Designing a minibinder for a penicillinase repressor

The target is a penicillinase repressor from the Bacteroidota/Chlorobiota group, possibly just one domain: MKFNQSEEQIMKYLWKLDTAYMKDLVEEFPNPKPAYTTVATMVTRMIKKGYIGFTQRGSVREYYPKIRKADYFSGQLKTMMKDFFNNSAAQFGSFFAKKTELSVDQLEELKRMIEEEIAEKRKET

The starting binder has 86 residues: NEKEQKRKDYGIALKFADLMLRRPEMYDGEEVDEEEKRLARRLFRAKRRMERKMERGEEISEEEFSEVKRLVLKLLIKYLRRLRRR

The predicted pose of the binder on its target:
């Protein structure tokens, strides 16, 4: 799961607001603000992608994030570990630790934290 | 091909740099101390410089590459430690 730049911005506003009406979302943008319809179109697409949910409040929708902030970053890290390092903390460490002057303790802690972050629940075996 | 592998390696480091700079907490300022902000500004500048050189076909020095990697690691360690305290 990877957000484009506009999707990421909208998600950041939703994570800040927790729940929001469309007007609240538009207000979070810096000046000059985007058109209401531009934001609404993007939110509609993001609902179809499963990033955003809503509760119907009479004639208006109240939006909320379906992706937790921490899960988004963890998901990105997992994808990059898979794509570039074969889910291997050792390969990650070999790539990044070279000439970086980390202590042995820091490097071992980093590798352990990476392994835990990319680990999935063991169900089979 | 070593030339192609170096380009891939630079791209990997830049993708991790982008990940560290685009974290949601960097936008809100919550749970980000002054040291993290300073490291992020340094990483932003180092990332931009390296990207410009790659666009122009200029060589990336070992020191430039190592600096980006070092800053990514420092930020990642701080982030992961913060997650574990929860």
């Amino acid at each position: 799961m990877k957000f484009n730049q506009s999707e990421e911005q909208i998600m950041k506003y939703l994570w800040k607001l927790d729940t929001a009406y469309m007007k609240d979302l538009v207000e979070e943008f810096p000046n000059p603000k985007p058109a209401y319809t531009t934001v609404a179109t993007m939110v509609t697409r993001m609902i179809k992608k499963g990033y955003i949910g809503f509760t119907q409040r009479g004639s208006v929708r109240e939006y909320y994030p379906k992706i937790r902030k921490a899960d988004y970053f963890s998901g990105q890290l997992k994808t990059m570990m898979k794509d570039f390092f074969n889910n291997s903390a050792a390969q990650f460490g070999s790539f990044f630790a070279k000439k970086t002057e980390l202590s042995v303790d820091q490097l071992e802690e980093l590798k352990r934290m990476i392994e835990e972050e990319i680990a999935e629940k063991r169900k089979e075996t | 091909n070593e030339k192609e592998q170096k380009r891939k390696d630079y791209g990997i480091a830049l993708k991790f740099a982008d990940l560290m700079l685009r974290r949601p907490e960097m936008y809100d300022g919550e749970e980000v101390d002054e040291e993290e902000k300073r490291l992020a500004r340094r990483l932003f500048r180092a990332k931009r410089r390296m990207e410009r050189k790659m666009e122009r076909g200029e060589e990336i020095s070992e020191e430039e590459f190592s600096e980006v990697k070092r800053l990514v690691l420092k930020l990642l360690i701080k982030y992961l430690r913060r997650l574990r305290r929860r």

The site is mostly helical, with a hydrophobic surface formed by target F73, L77, M80, F84, F85, F92, F95, F96, L110 and M113, bordered by charged residues. The binder meets it with helices 1 and 3 and a loop. All structures and outcomes here are computed rather than measured, and real binding may differ.

Each mutant is made from the current lead, initially the starting binder, and compared with it. Substitutions are always in the binder.

In helix 3, binder L73 touches target F92, F96, L102 and L110, while R82 has no steady partner. Does L73→I + R82→W favour binding or disfavour it?

Prediction: Favours it, and this mutant becomes the current lead. I73 keeps its predecessor's contacts except target F92, and W82 lies against target K69 and A70. The broad indole ring plausibly adds buried surface, though either substitution could be responsible.

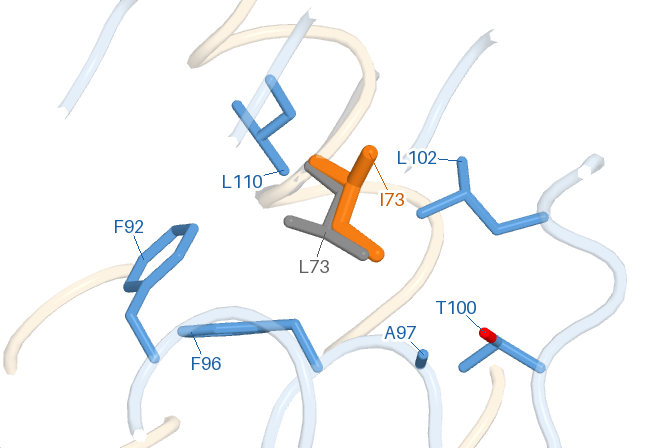
L73→I near target F92, F96, L102 and L110, with the old side chain gray, the new one orange and target residues blue. The close-ups each come from a single predicted structure, whose polar contacts are dashed; the text goes by what most predictions agree on, which may be fewer bonds.

Binder I12 in helix 1 contacts target F84, F85 and F95, loop residue E25 grazes target K12, and Y79 in helix 3 meets target F73 and L77, hydrogen-bonding to the F73 backbone. Would I12→W + E25→W + Y79→M hurt the binder's grip?

Prediction: Yes, it would weaken binding. W12 finds no additional partners, W25 has no lasting contact, and M79 retains only its packing against target F73. Losing the ring at 79 may contribute.

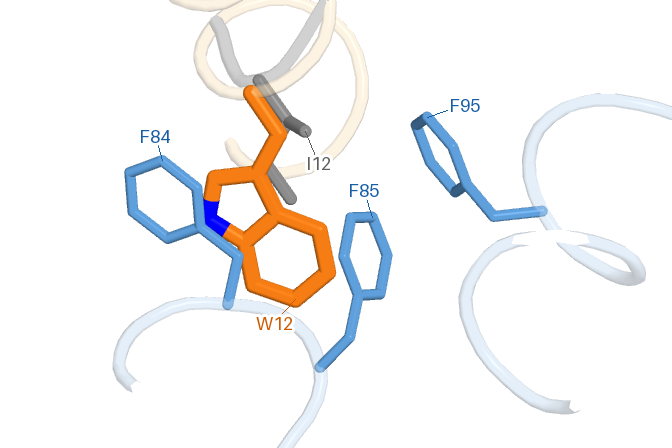
I12→W beside target F84, F85 and F95.

In helix 3, binder S66 hydrogen-bonds to the backbone of target K99, and W82 rests on target K69 and A70. Would you keep S66→K + W82→I or drop it?

Prediction: Drop it; binding suffers. K66 touches target K99 without the hydrogen bond, bringing two lysines together, and the smaller I82 loses both partners. Either loss could matter.

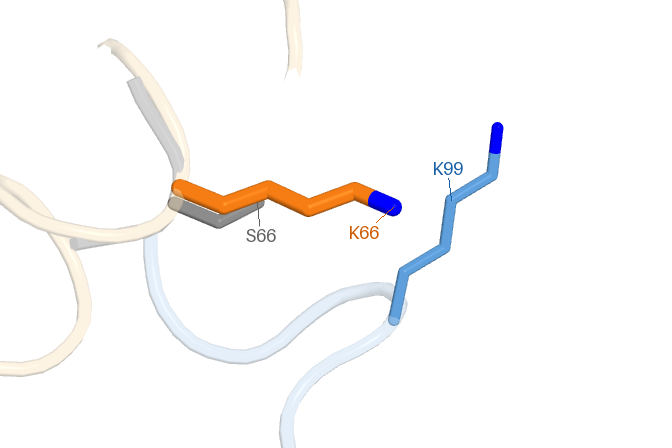
S66→K beside target K99.

Along helix 3, binder L76 touches target L77, F92 and L110; R81 meets target M113 and pairs with E109; and L83 contacts target A70, S74 and E117. Does L76→P + R81→Y + L83→Y leave binding better or worse than in the current lead?

Prediction: Much worse. No reliable bound arrangement emerges, so new contacts cannot be read. Proline lacks the backbone NH that a helix needs, making P76 a natural suspect.

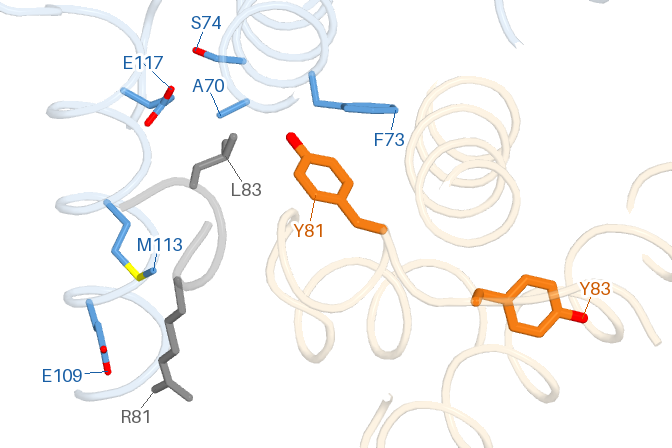
L83→Y and R81→Y laid onto the earlier design's pose, near target A70, S74, E109, M113 and E117.

In helix 1, binder R22 forms a salt bridge with target E8, close to the like-charged K2. F65 in helix 3 touches target F95. Does R22→Y + F65→V favour binding or disfavour it?

Prediction: Disfavours it. Y22 leans on target K12 but cannot form the salt bridge, and V65 falls short of target F95. The mutant probably pays for giving up a charge pair and an aromatic contact.

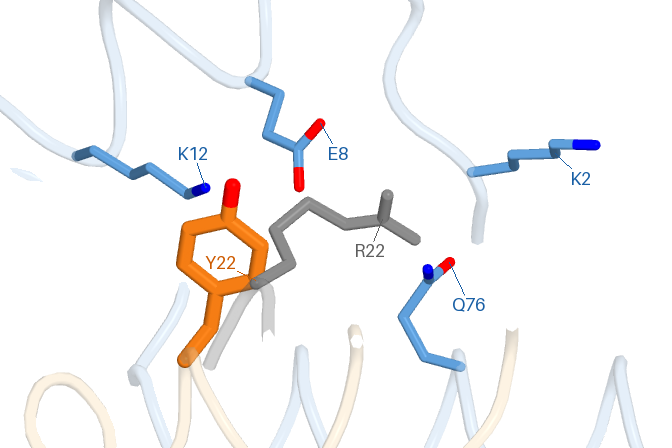
R22→Y among target K2, E8, K12 and Q76.

Binder F16 in helix 1 nestles among target M80, F85, F92 and F96. Binder K69 in helix 3 lies against target F95, F96 and T100, hydrogen-bonding to the backbones of F95 and K98. Would F16→W + K69→D hurt the binder's grip?

Prediction: Yes, severely. The model finds no trustworthy pose. Tryptophan may overfill the pocket, and a short, negative aspartate cannot donate lysine's hydrogen bonds to backbone carbonyls.

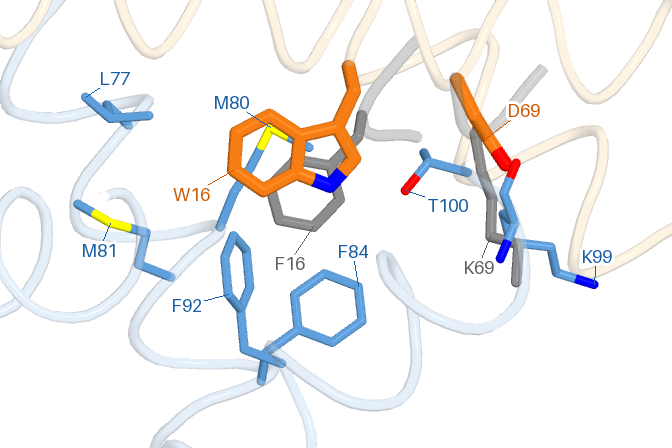
F16→W and K69→D with target L77, M80, F84, F92, K99 and T100.

Binder A13 in helix 1 touches target F95, R22 pairs with target E8, and L80 in helix 3 contacts target M113, I114 and E117. Would you keep A13→S + R22→D + L80→K or drop it?

Prediction: Drop it; binding weakens. S13 still touches target F95. D22 forms salt bridges with target K12 and K69 but sits near the negative E8, while K80 retains only target M113. Repulsion and lost hydrophobic packing may outweigh the new pairs.

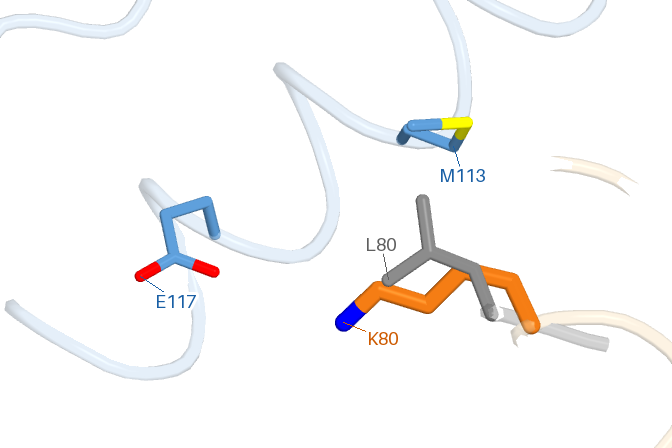
L80→K near target M113 and E117, with the old binder laid onto the new pose.

In the loop, binder R23 touches target F73, and M26 touches target E8 and F73. Binder Y79 meets target F73 and L77, with its hydrogen bond to the F73 backbone. Does R23→F + M26→H + Y79→F leave binding better or worse?

Prediction: Better, and this becomes the current lead. F23 contacts target K69 as well as F73, H26 has no steady partner, and F79 keeps both packing contacts without the hydrogen bond. This patch seems to suit nonpolar rings, although no substitution is tested alone.

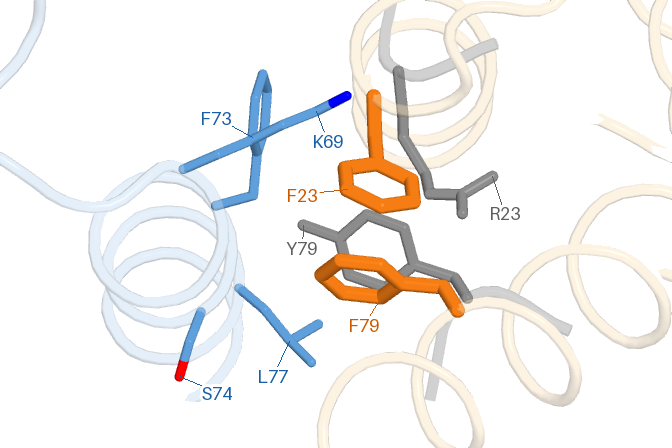
Y79→F and R23→F around target K69, F73, S74 and L77.

Binder K69 hydrogen-bonds to the backbones of target F95 and K98, while L76 sits against target L77, F92 and L110. Does K69→R + L76→R favour binding or disfavour it?

Prediction: Strongly disfavours it. R69 reproduces the lysine's contacts, and R76 trades target L110 for M113. Placing a charge among hydrophobic side chains at 76 is a likely cost, though R69 may also contribute.

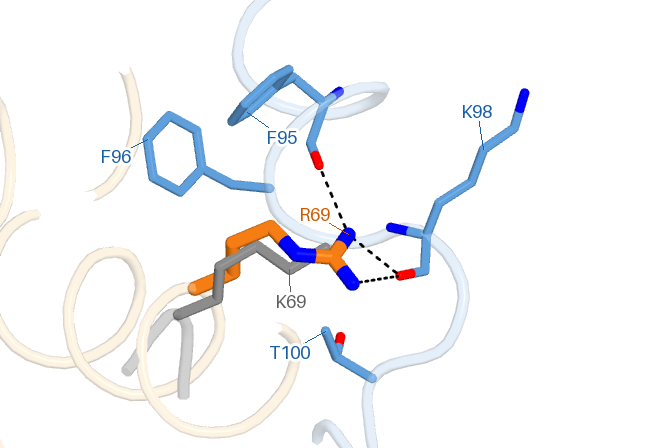
K69→R beside target F95, F96, K98 and T100.

Binder D28 in the loop only brushes target K16, and K74 in helix 3 has no regular partner. Would D28→E + K74→I hurt the binder's grip?

Prediction: No, it would improve it, making this the current lead. Neither new residue steadily touches the target, and the salt bridge from binder E62 to target K99 disappears. The contacts do not explain the gain.

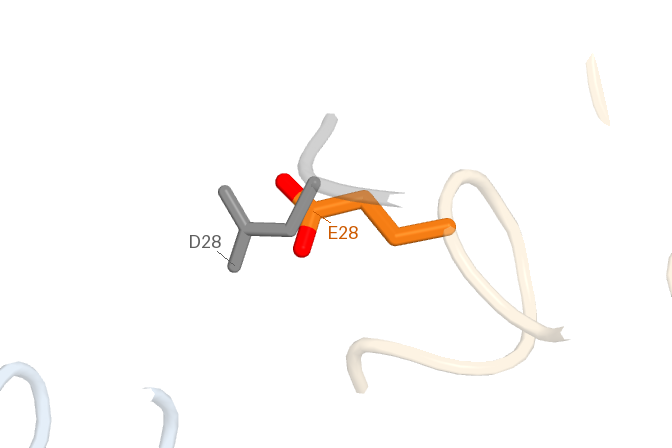
D28→E with the old binder laid onto the new pose and no target residue near enough to draw.

Binder L19 in helix 1 contacts target F73, Q76, L77 and M80. Binder L80 touches target M113, I114 and E117, and R81 meets target M113 and pairs with E109. Would you keep L19→Q + L80→S + R81→F or drop it?

Prediction: Drop it; binding suffers badly. Q19 loses target L77, S80 retains only target M113, and F81 has no stable contact. Making two leucines polar while removing a salt bridge probably weakens both helices' hold.

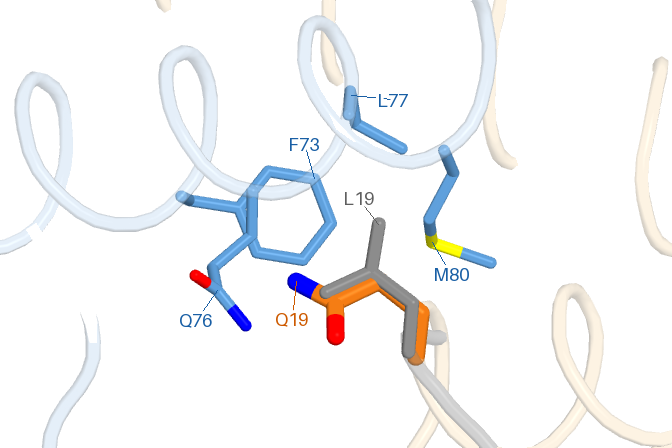
L19→Q among target F73, Q76, L77 and M80.

In the current lead, binder R22 pairs with target E8, hydrogen-bonds to target Q76 and makes a backbone hydrogen bond with target K12. R70 in helix 3 touches target T100. Does R22→K + R70→N leave binding better or worse?

Prediction: Far worse. N70 still touches target T100, and K22 keeps the salt bridge but loses both hydrogen bonds. Binder P24 also leaves target K69 and F73, suggesting that the loop shifts.

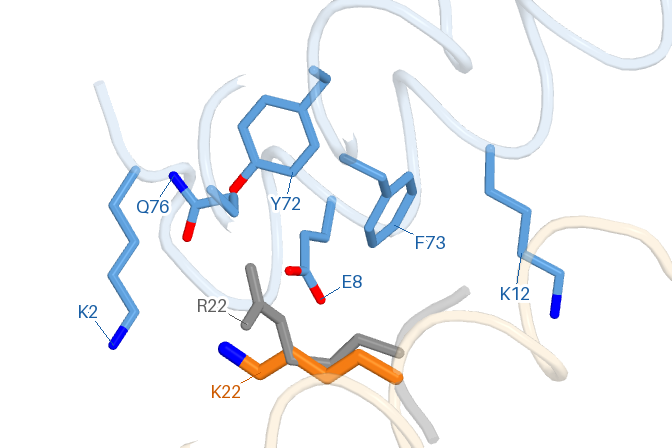
R22→K near target K2, E8, K12, F73 and Q76.

Near the end of helix 3, binder L83 contacts target A70, S74 and E117 and makes a backbone hydrogen bond with target R122. The terminal R86 touches target A70. Does L83→D + R86→G favour binding or disfavour it?

Prediction: Disfavours it heavily. D83 retains only target A70 and brings a negative charge near target E117, while G86 loses its contact. Repulsion and reduced packing plausibly loosen this end.

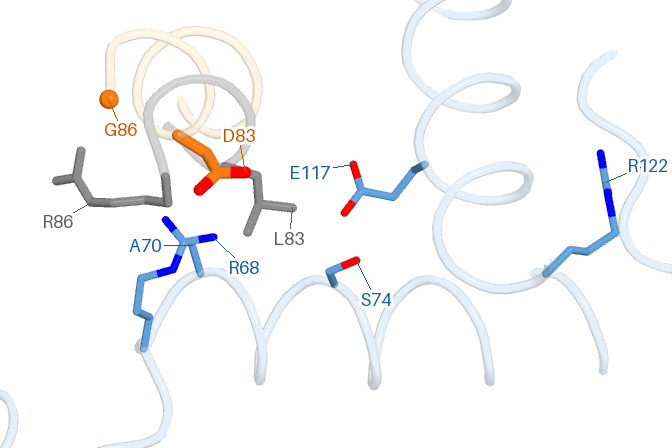
L83→D and R86→G near target A70, S74, E117 and R122.

Binder R22 interacts with target E8, K12 and Q76, and R86 rests on target A70. Would R22→K + R86→K hurt the binder's grip?

Prediction: Yes, it would weaken binding greatly. K86 loses target A70, K22 again lacks the two hydrogen bonds, and binder P24 again comes away. The repeated pattern points to R22→K without isolating it: positive charge alone seems insufficient here.

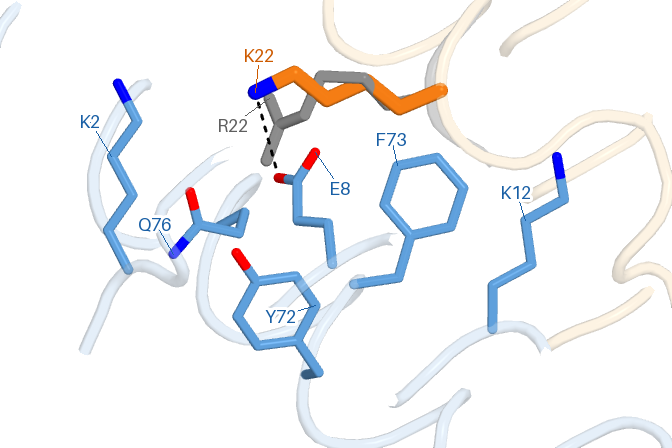
R22→K beside target E8, K12, Y72, F73 and Q76.

Binder L19 lies against target F73, Q76, L77 and M80, and R70 against target T100. Would you keep L19→W + R70→H or drop it?

Prediction: Drop it; binding declines. W19 keeps all four partners and adds a hydrogen bond to the target F73 backbone, but H70 only skims target T100 and E101. Binder F79 loses target L77, perhaps crowded by the tryptophan.

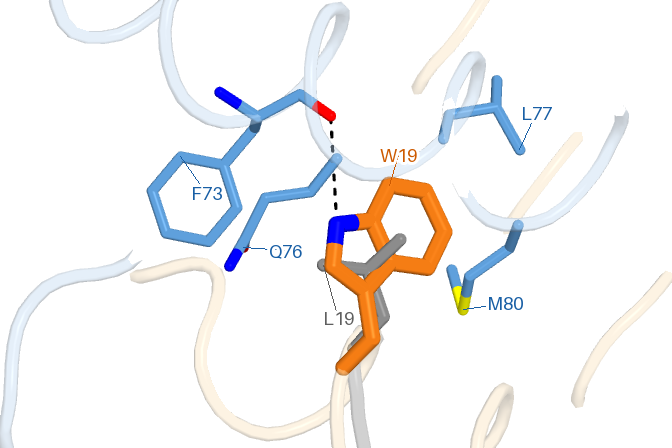
L19→W among target F73, Q76, L77 and M80.

Binder I12 touches target F84, F85 and F95, and binder K69 hydrogen-bonds to the backbones of target F95 and K98. Does I12→F + K69→R leave binding better or worse?

Prediction: Much worse. F12 retains only target F84, and R69 loses the hydrogen bond to target K98 and the packing against F96 and T100. Binder D9, K15 and F16 also shed contacts, so the bulkier pair may unseat helix 1.

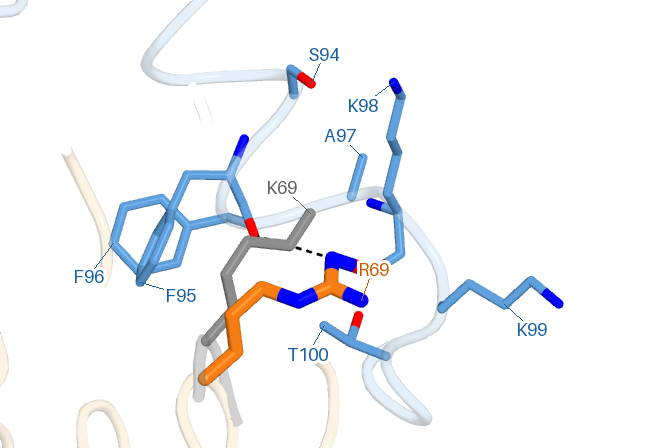
K69→R near target F95, F96, K98, K99 and T100.

Binder K69 makes its hydrogen bonds to target F95 and K98, and L76 now contacts target L77 and F92. Does K69→R + L76→Q favour binding or disfavour it?

Prediction: Disfavours it sharply. R69 preserves the lysine's contacts, while Q76 loses target L77. A polar group probably suits this hydrophobic spot poorly. Yet every mutant carrying K69→R fares far worse, so the blame remains unresolved.

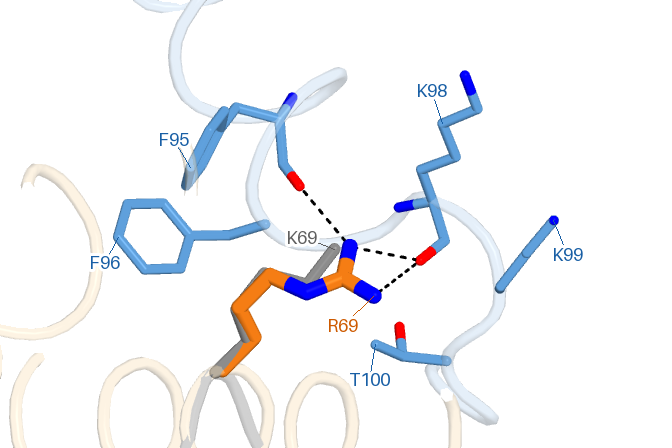
K69→R beside target F95, F96, K98 and T100.

The best design carries R23→F + M26→H + D28→E + L73→I + K74→I + Y79→F + R82→W and is predicted to bind far better than the start, with a confidently modelled interface: NEKEQKRKDYGIALKFADLMLRFPEHYEGEEVDEEEKRLARRLFRAKRRMERKMERGEEISEEEFSEVKRLVIILLIKFLRWLRRR

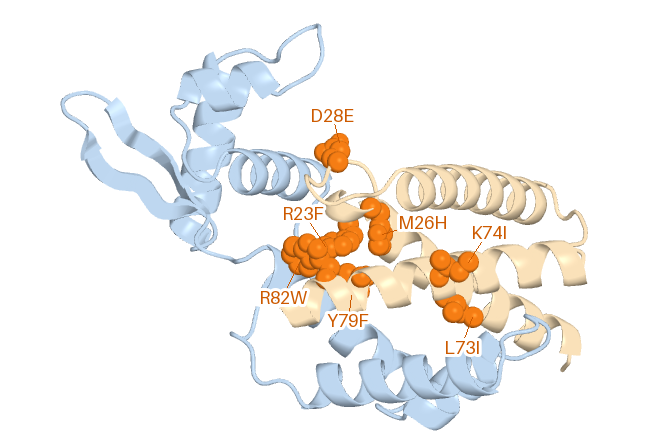
The final complex, with the target pale blue, the binder pale orange and side chains that differ from the start as orange spheres.

For this target, the predictions favour a hydrophobic centre: binder I12 and F16 against the phenylalanine cluster, L19 against target F73 and M80, and aliphatic residues at binder 73, 76, 80 and 83. Around it they favour aromatic rings, with binder F23 and F79 on target F73 and W82 on target K69 and A70. The favoured polar contacts are specific: binder R22 to target E8, K12 and Q76, binder S66 and K69 to the target backbone, and binder R81 to target E109.

The predictions argue against larger rings at binder 12, 16 and 19, polar or charged residues at 19, 76, 80 and 83, and proline within helix 3. Even exchanging arginine and lysine at 22 or 69 looks risky. Because the substitutions come in groups, each preference is an inference from combined changes.